# Reading a nanobody interface on RsfS

A tryptophan sits on a strand of the ribosomal silencing factor RsfS from Aquificota, with acidic residues, leucines and a helix-borne tyrosine sharing its surface. What should a nanobody bring to such a site?

Target sequence: MATIEKLKTALQAASDKKAEEPVILDLRKLSALADFFLIISSSSDIHGRTIADEITKRLKEKGTIPLSVEGYDLGNWILIDYGDIIIHIFRPETRELYGLENLWIDAPRIEPVELLK

Starting nanobody: QVQLQESGGGLVQAGGSLRLSCAASGRYFFLQDIGWYRQAPGKEREFVATISLVGTTDYADSVKGRFTISRDNAKNTVYLQMNSLKPEDTAVYYCAAVLLVFDSGDVRSADRYQYWGQGTQVTVSS

A model of the two together, with the target as the first chain:
Amino acid sequence: MATIEKLKTALQAASDKKAEEPVILDLRKLSALADFFLIISSSSDIHGRTIADEITKRLKEKGTIPLSVEGYDLGNWILIDYGDIIIHIFRPETRELYGLENLWIDAPRIEPVELLK
Amino acid sequence: QVQLQESGGGLVQAGGSLRLSCAASGRYFFLQDIGWYRQAPGKEREFVATISLVGTTDYADSVKGRFTISRDNAKNTVYLQMNSLKPEDTAVYYCAAVLLVFDSGDVRSADRYQYWGQGTQVTVSS
Repeated sequence: MATIEKLKTALQAASDKKAEEPVILDLRKLSALADFFLIISSSSDIHGRTIADEITKRLKEKGTIPLSVEGYDLGNWILIDYGDIIIHIFRPETRELYGLENLWIDAPRIEPVELLK
Repeated sequence: QVQLQESGGGLVQAGGSLRLSCAASGRYFFLQDIGWYRQAPGKEREFVATISLVGTTDYADSVKGRFTISRDNAKNTVYLQMNSLKPEDTAVYYCAAVLLVFDSGDVRSADRYQYWGQGTQVTVSS
């Protein structure tokens, strides 16, 4: 499955489950870890798990499973690793505390509306 | 999933310096807090220093002003610069890591850390 198709599918799933404040970082020129981060907020631990479940369900329906899912049980930071994309689902206070977006302040951002077309 | 490898230990005279390295393998190095611990023969493992994902540091009182922890995320490596070494600094030094999605503890507590290296010996002669 192409990287951009994974990203679109994950973003659509998150949007349909009312994920908040999506940010997409393009890391292709900045890090060997992944090509993109998708960073989103949840309103509760349960909401975060619901978003994660929908993302993994839709990608599985398209033949793609994650390499790892971390932090699912606590739900304050859920990490879903597909290799070329890593999805971060945060409670808002945890998202602000770690400021993951600020570690790559110079990374190009992809506008979520451009992917959802 | 994370493997840690210490290096840079050795024999040094009192007042000298050493730089320890902790190289991490695995995908999530930059999502981890990294710490250094040490253990002298017959003593309990003790906290030395820690550095967070965002670069916040903490030091044991016995090493403040002499040791500096730093991280290089591009190289997946944390360093411990040890200056003004004393014979009391003689120990096996271990690096330790916790993936922040699992973090639930005191940054100084060894129980917080999920992954540990094999250790590197530092010996400070008088």

All structures and outcomes here are computed rather than measured. Numbering runs sequentially along each chain, not by an antibody scheme.

At the start, the binder's CDR1 loop reaches target L33 and D81, CDR2 rests on target Y98 and L103, and CDR3 covers target E70 and that tryptophan, W77. Each design is built on the best design so far and compared with it.

## 1. L100M

Does L100M weaken or strengthen binding to the target?

Result: Neither; predicted binding is steady.

In CDR3, methionine lies against target W77 and Y98 just as leucine does. These rings seem content with either hydrophobic neighbour, and the starting design stays.

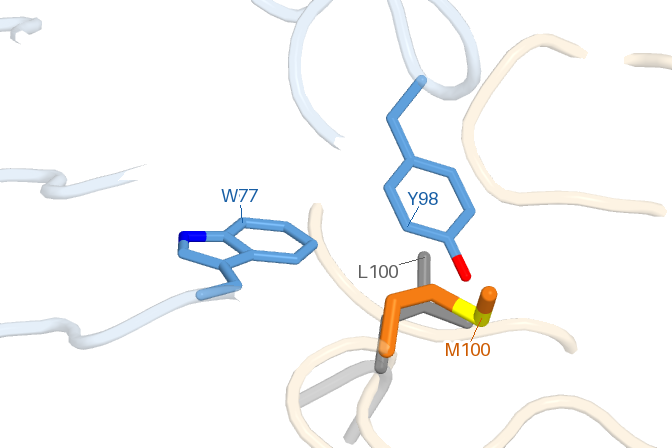
L100M beside target W77 and Y98, with the old side chain gray, the new one orange and target residues blue. Dashes in these pictures mark polar contacts in a single prediction; the text follows the consensus of the predictions, so the two can differ.

## 2. F102Y

How would you sum up the binding consequence of F102Y?

Result: A large predicted improvement.

This CDR3 phenylalanine only grazes target E70 and G71. Tyrosine settles against both, hydrogen bonding to E70 and the G71 backbone. Its hydroxyl probably anchors the ring at this polar strand end. The mutation is kept.

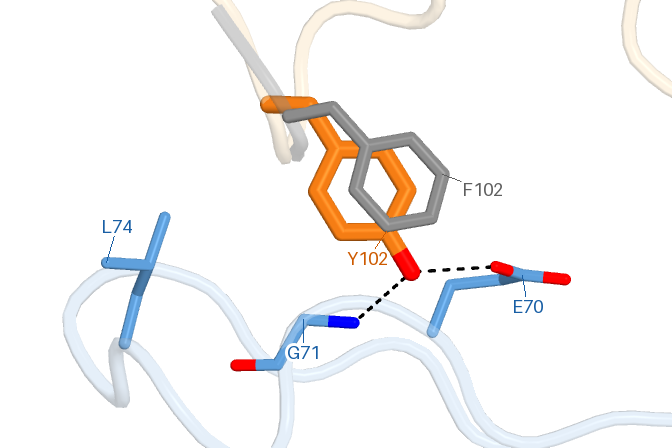
F102Y with target E70, G71 and L74.

## 3. R27H

Does R27H make the binder less effective?

Result: Yes, it is predicted to bind less well.

In CDR1, arginine forms a salt bridge with target D81, leans on L33 and hydrogen bonds to the backbones of L33 and G83. Histidine, shorter and mostly uncharged, hardly reaches D81. A new hydrogen bond from binder Y28 to target S68 apparently cannot compensate, so arginine stays.

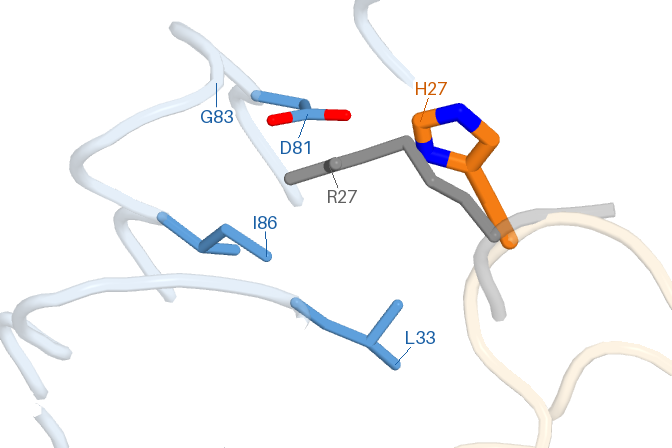
R27H with target L33, D81, G83 and I86.

## 4. F30A+V54T

Would F30A+V54T hurt how this binder sticks?

Result: No, it is expected to help.

In the best design so far, CDR1's F30 only brushes target L33, whereas alanine meets target W104. In CDR2, threonine loosens valine's contact with target L103. Elsewhere, binder L31, L53 and V101 gain contact with target L33, Y98 and L79, respectively. Less bulk may let the loops settle, but neither mutation can be credited separately. Both carry forward.

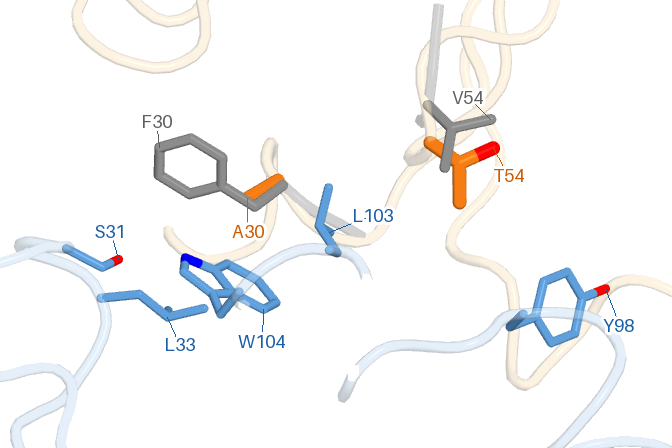
F30A+V54T with target L33, Y98, L103 and W104.

## 5. L53F

Can we order L53F without worrying about losing binding?

Result: No, predicted binding drops.

This CDR2 leucine rests on the target's helical Y98 and L103. Phenylalanine also reaches target L100, but binder L31 loses its own contact there. The ring may be displacing a neighbour more than adding support. Leucine stays.

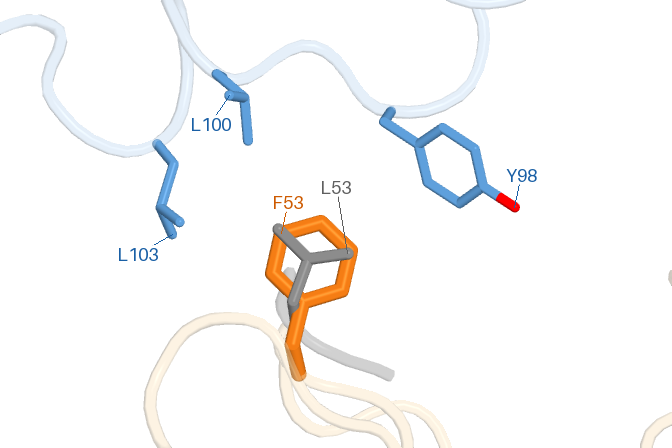
L53F with target Y98, L100 and L103.

## 6. R27S+L31I

Suppose our budget covers only variants that improve binding. Does R27S+L31I qualify?

Result: It doesn't; predicted binding falls sharply.

Beforehand, binder R27 holds target D81 and nearby backbone, while its CDR1 neighbour L31 touches target L33 and L100. The variant cannot be placed reliably, so its contacts are unknown. Given design 3, losing arginine's charge and reach is a plausible cause, though L31I may contribute. Neither is kept.

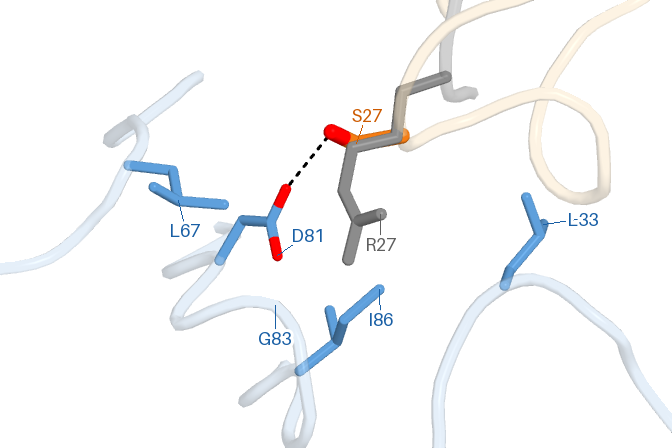
R27S with target L33, L67, D81 and G83.

## 7. Y28L

Does Y28L strengthen binding or weaken it?

Result: Neither; modelled binding is about the same.

Leucine preserves this CDR1 tyrosine's contact with target L79 but gives up its packing and hydrogen bond with D81. Other contacts shift, and binder D103 gains a hydrogen bond to target Y98. The tyrosine's bond looks dispensable, but the best design so far is unchanged.

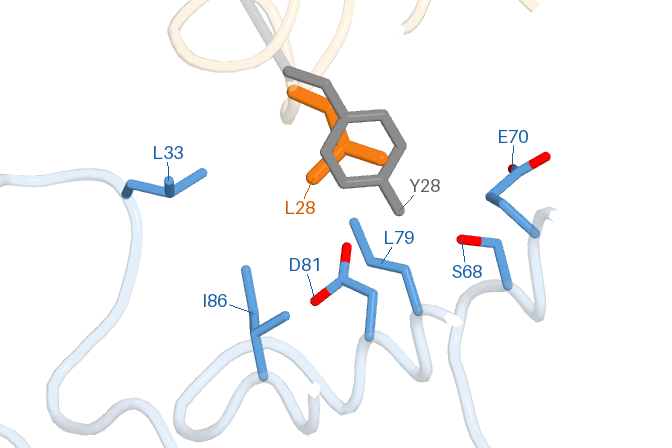
Y28L with target L33, L79 and D81.

## 8. D103A

What does D103A do to predicted binding?

Result: Improvement.

Aspartate and alanine at this CDR3 position both merely skim target Y98, and binder L53 loses contact with that ring, so the contacts do not explain the gain. Shedding negative charge near an acidic site might help. Alanine is kept.

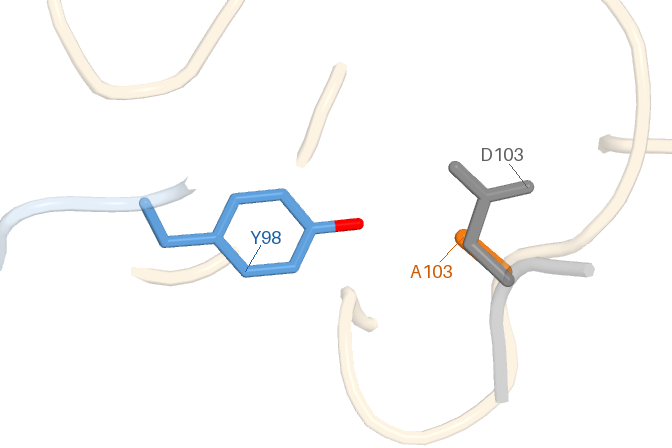
D103A with target Y98.

## 9. L99N+Y102H

Does L99N+Y102H leave the binder less effective?

Result: Yes, much less effective in the prediction.

In CDR3, asparagine gives up leucine's packing against target E70. Histidine still touches and hydrogen bonds to E70, but loses tyrosine's hold on target G71, perhaps for lack of reach. Either loss could matter, and both mutations are dropped.

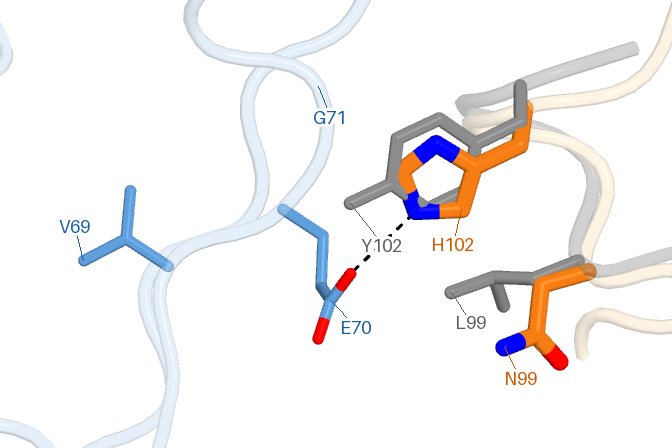
L99N+Y102H with target V69, E70 and G71.

## 10. L53Y+Y102K+R112F

Would L53Y+Y102K+R112F hurt the binder's grip?

Result: Yes, it's predicted to hurt.

Binder Y53 retains leucine's contact with target L103, and adds packing on Y98 and a hydrogen bond to its backbone. Binder K102 trades tyrosine's interactions with target E70 and G71 for a salt bridge to E70. In CDR3, R112 faintly touches target Y98, while F112 finds no lasting partner. The salt bridge may be a poor substitute for the ring, though the mutations' effects cannot be separated. None is kept.

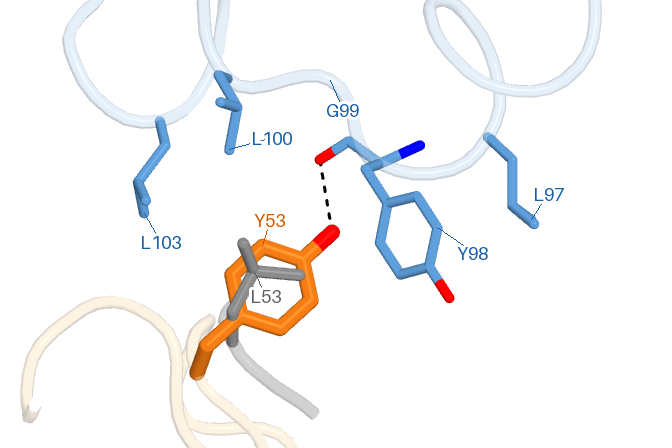
L53Y with target Y98, L100 and L103.

## 11. Y102L

Could we order Y102L and expect to preserve binding?

Result: No, computed binding drops steeply.

Leucine scarcely meets target E70 and G71, and its side chain cannot make tyrosine's hydrogen bonds. Hydrophobic bulk alone appears insufficient here, so tyrosine stays.

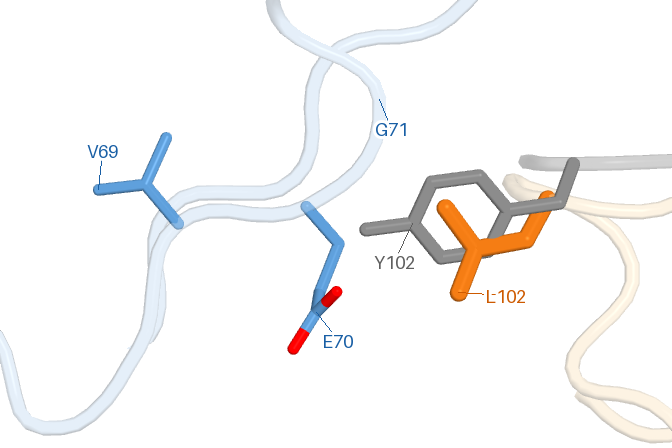
Y102L with target V69, E70 and G71.

## 12. Y28L+L53F+L100I

If we pay only for better binding, does Y28L+L53F+L100I qualify?

Result: It qualifies; predicted binding goes up.

Binder L28 sits loosely, without tyrosine's hydrogen bond to target D81. Binder F53 spreads over target Y98, L100 and L103, where leucine reaches only L103, and binder I100 maintains contact with target W77 and Y98. Binder R27 shifts its packing from target L33 to L67 and G83.

Recall that, singly and in an earlier background, Y28L is neutral and L53F unfavorable. Context seems to matter, and no single mutation earns the credit. All three carry forward.

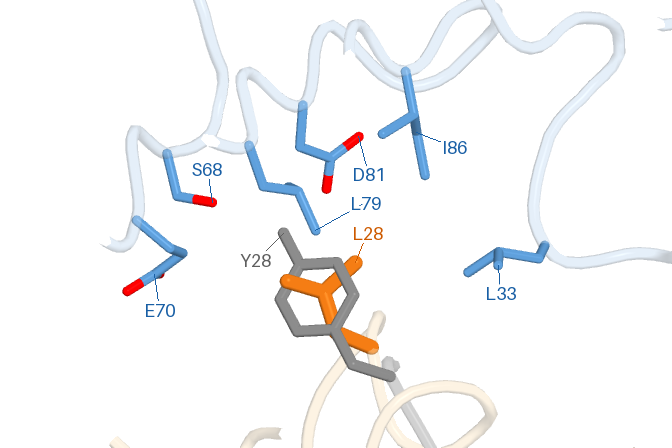
Y28L with target L33, S68, E70, L79, D81 and I86.

## 13. Y102F+A103S

Is binding weaker or stronger with Y102F+A103S?

Result: Weaker, by prediction.

Phenylalanine still lies against target E70 and G71, but the hydrogen bonds vanish. Serine, like alanine, only brushes target Y98. Design 2 points to the missing tyrosine hydroxyl as the likelier cause. Neither mutation is kept.

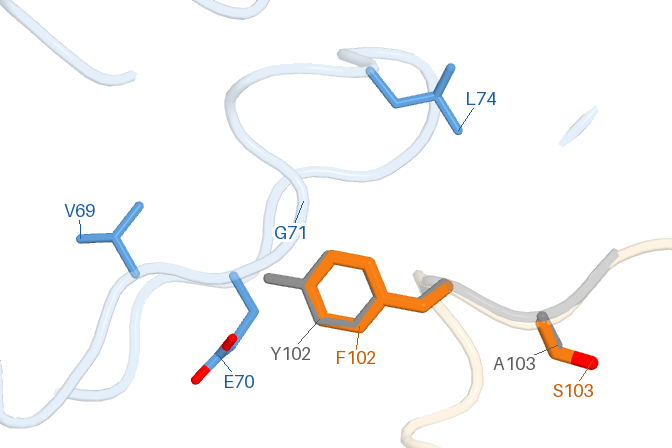
Y102F+A103S with target V69, E70, G71 and L74.

## 14. A30Y

What verdict describes the predicted binding consequence of A30Y?

Result: Decline.

Alanine hardly touches target L33, while tyrosine presses against L33, F37 and W104. However, binder L31 moves from target L33 to W77, and binder F53 and V101 lose target L100 and L79, respectively. The large ring may unseat its neighbours, which would fit design 4. Alanine stays.

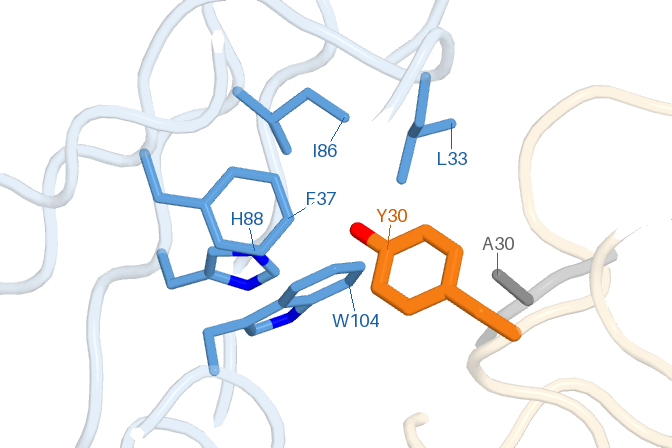
A30Y with target L33, F37 and W104.

## 15. F53A

Does F53A render the binder less effective?

Result: Yes, weaker binding is expected.

Phenylalanine covers target Y98, L100 and L103, whereas alanine just grazes L103. A methyl group is probably too small for this hydrophobic helical patch, so phenylalanine stays.

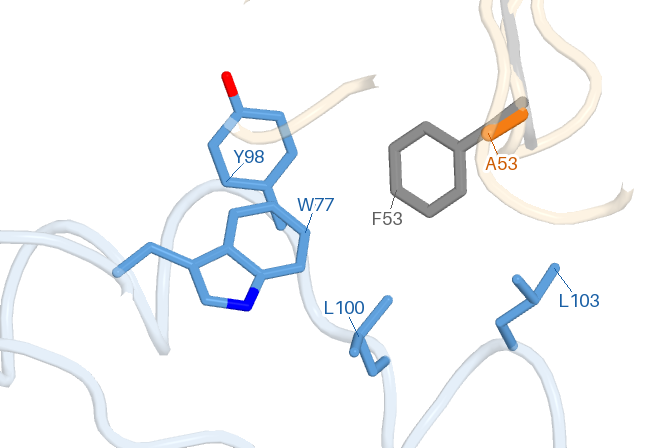
F53A with target W77, Y98, L100 and L103.

## What this target wants

Design 12 is the best overall. It carries Y28L+F30A+L53F+V54T+L100I+F102Y+D103A and is predicted to bind far better than the start, with a confidently modelled interface.

Final sequence: QVQLQESGGGLVQAGGSLRLSCAASGRLFALQDIGWYRQAPGKEREFVATISFTGTTDYADSVKGRFTISRDNAKNTVYLQMNSLKPEDTAVYYCAAVLIVYASGDVRSADRYQYWGQGTQVTVSS

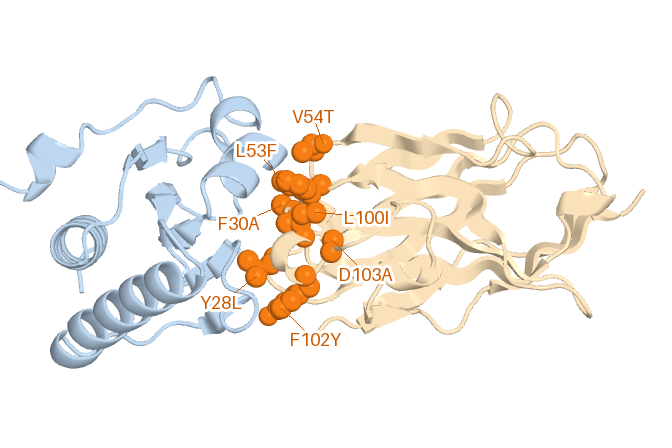
The final complex, with the target pale blue, the binder pale orange and side chains that differ from the start as orange spheres.

The predictions favor polar anchors around a hydrophobic middle. Binder R27 supplies a long, positive side chain for target D81 and the nearby backbone, while binder Y102 supplies a ring and hydroxyl for target E70 and G71. Every design that replaces either fares worse.

Between them, the predictions favor nonpolar side chains at binder positions 99 to 101, over target E70, W77, L79 and Y98, with binder L31 against target L33. Binder position 53 suits a sizeable hydrophobic residue facing target Y98, L100 and L103, although phenylalanine beats leucine only alongside other mutations.

They also favor avoiding a bulky ring at binder position 30 and aspartate at 103, with alanine serving at both. A side chain that gains contacts can cost its neighbours theirs, so judge each mutation by the whole interface.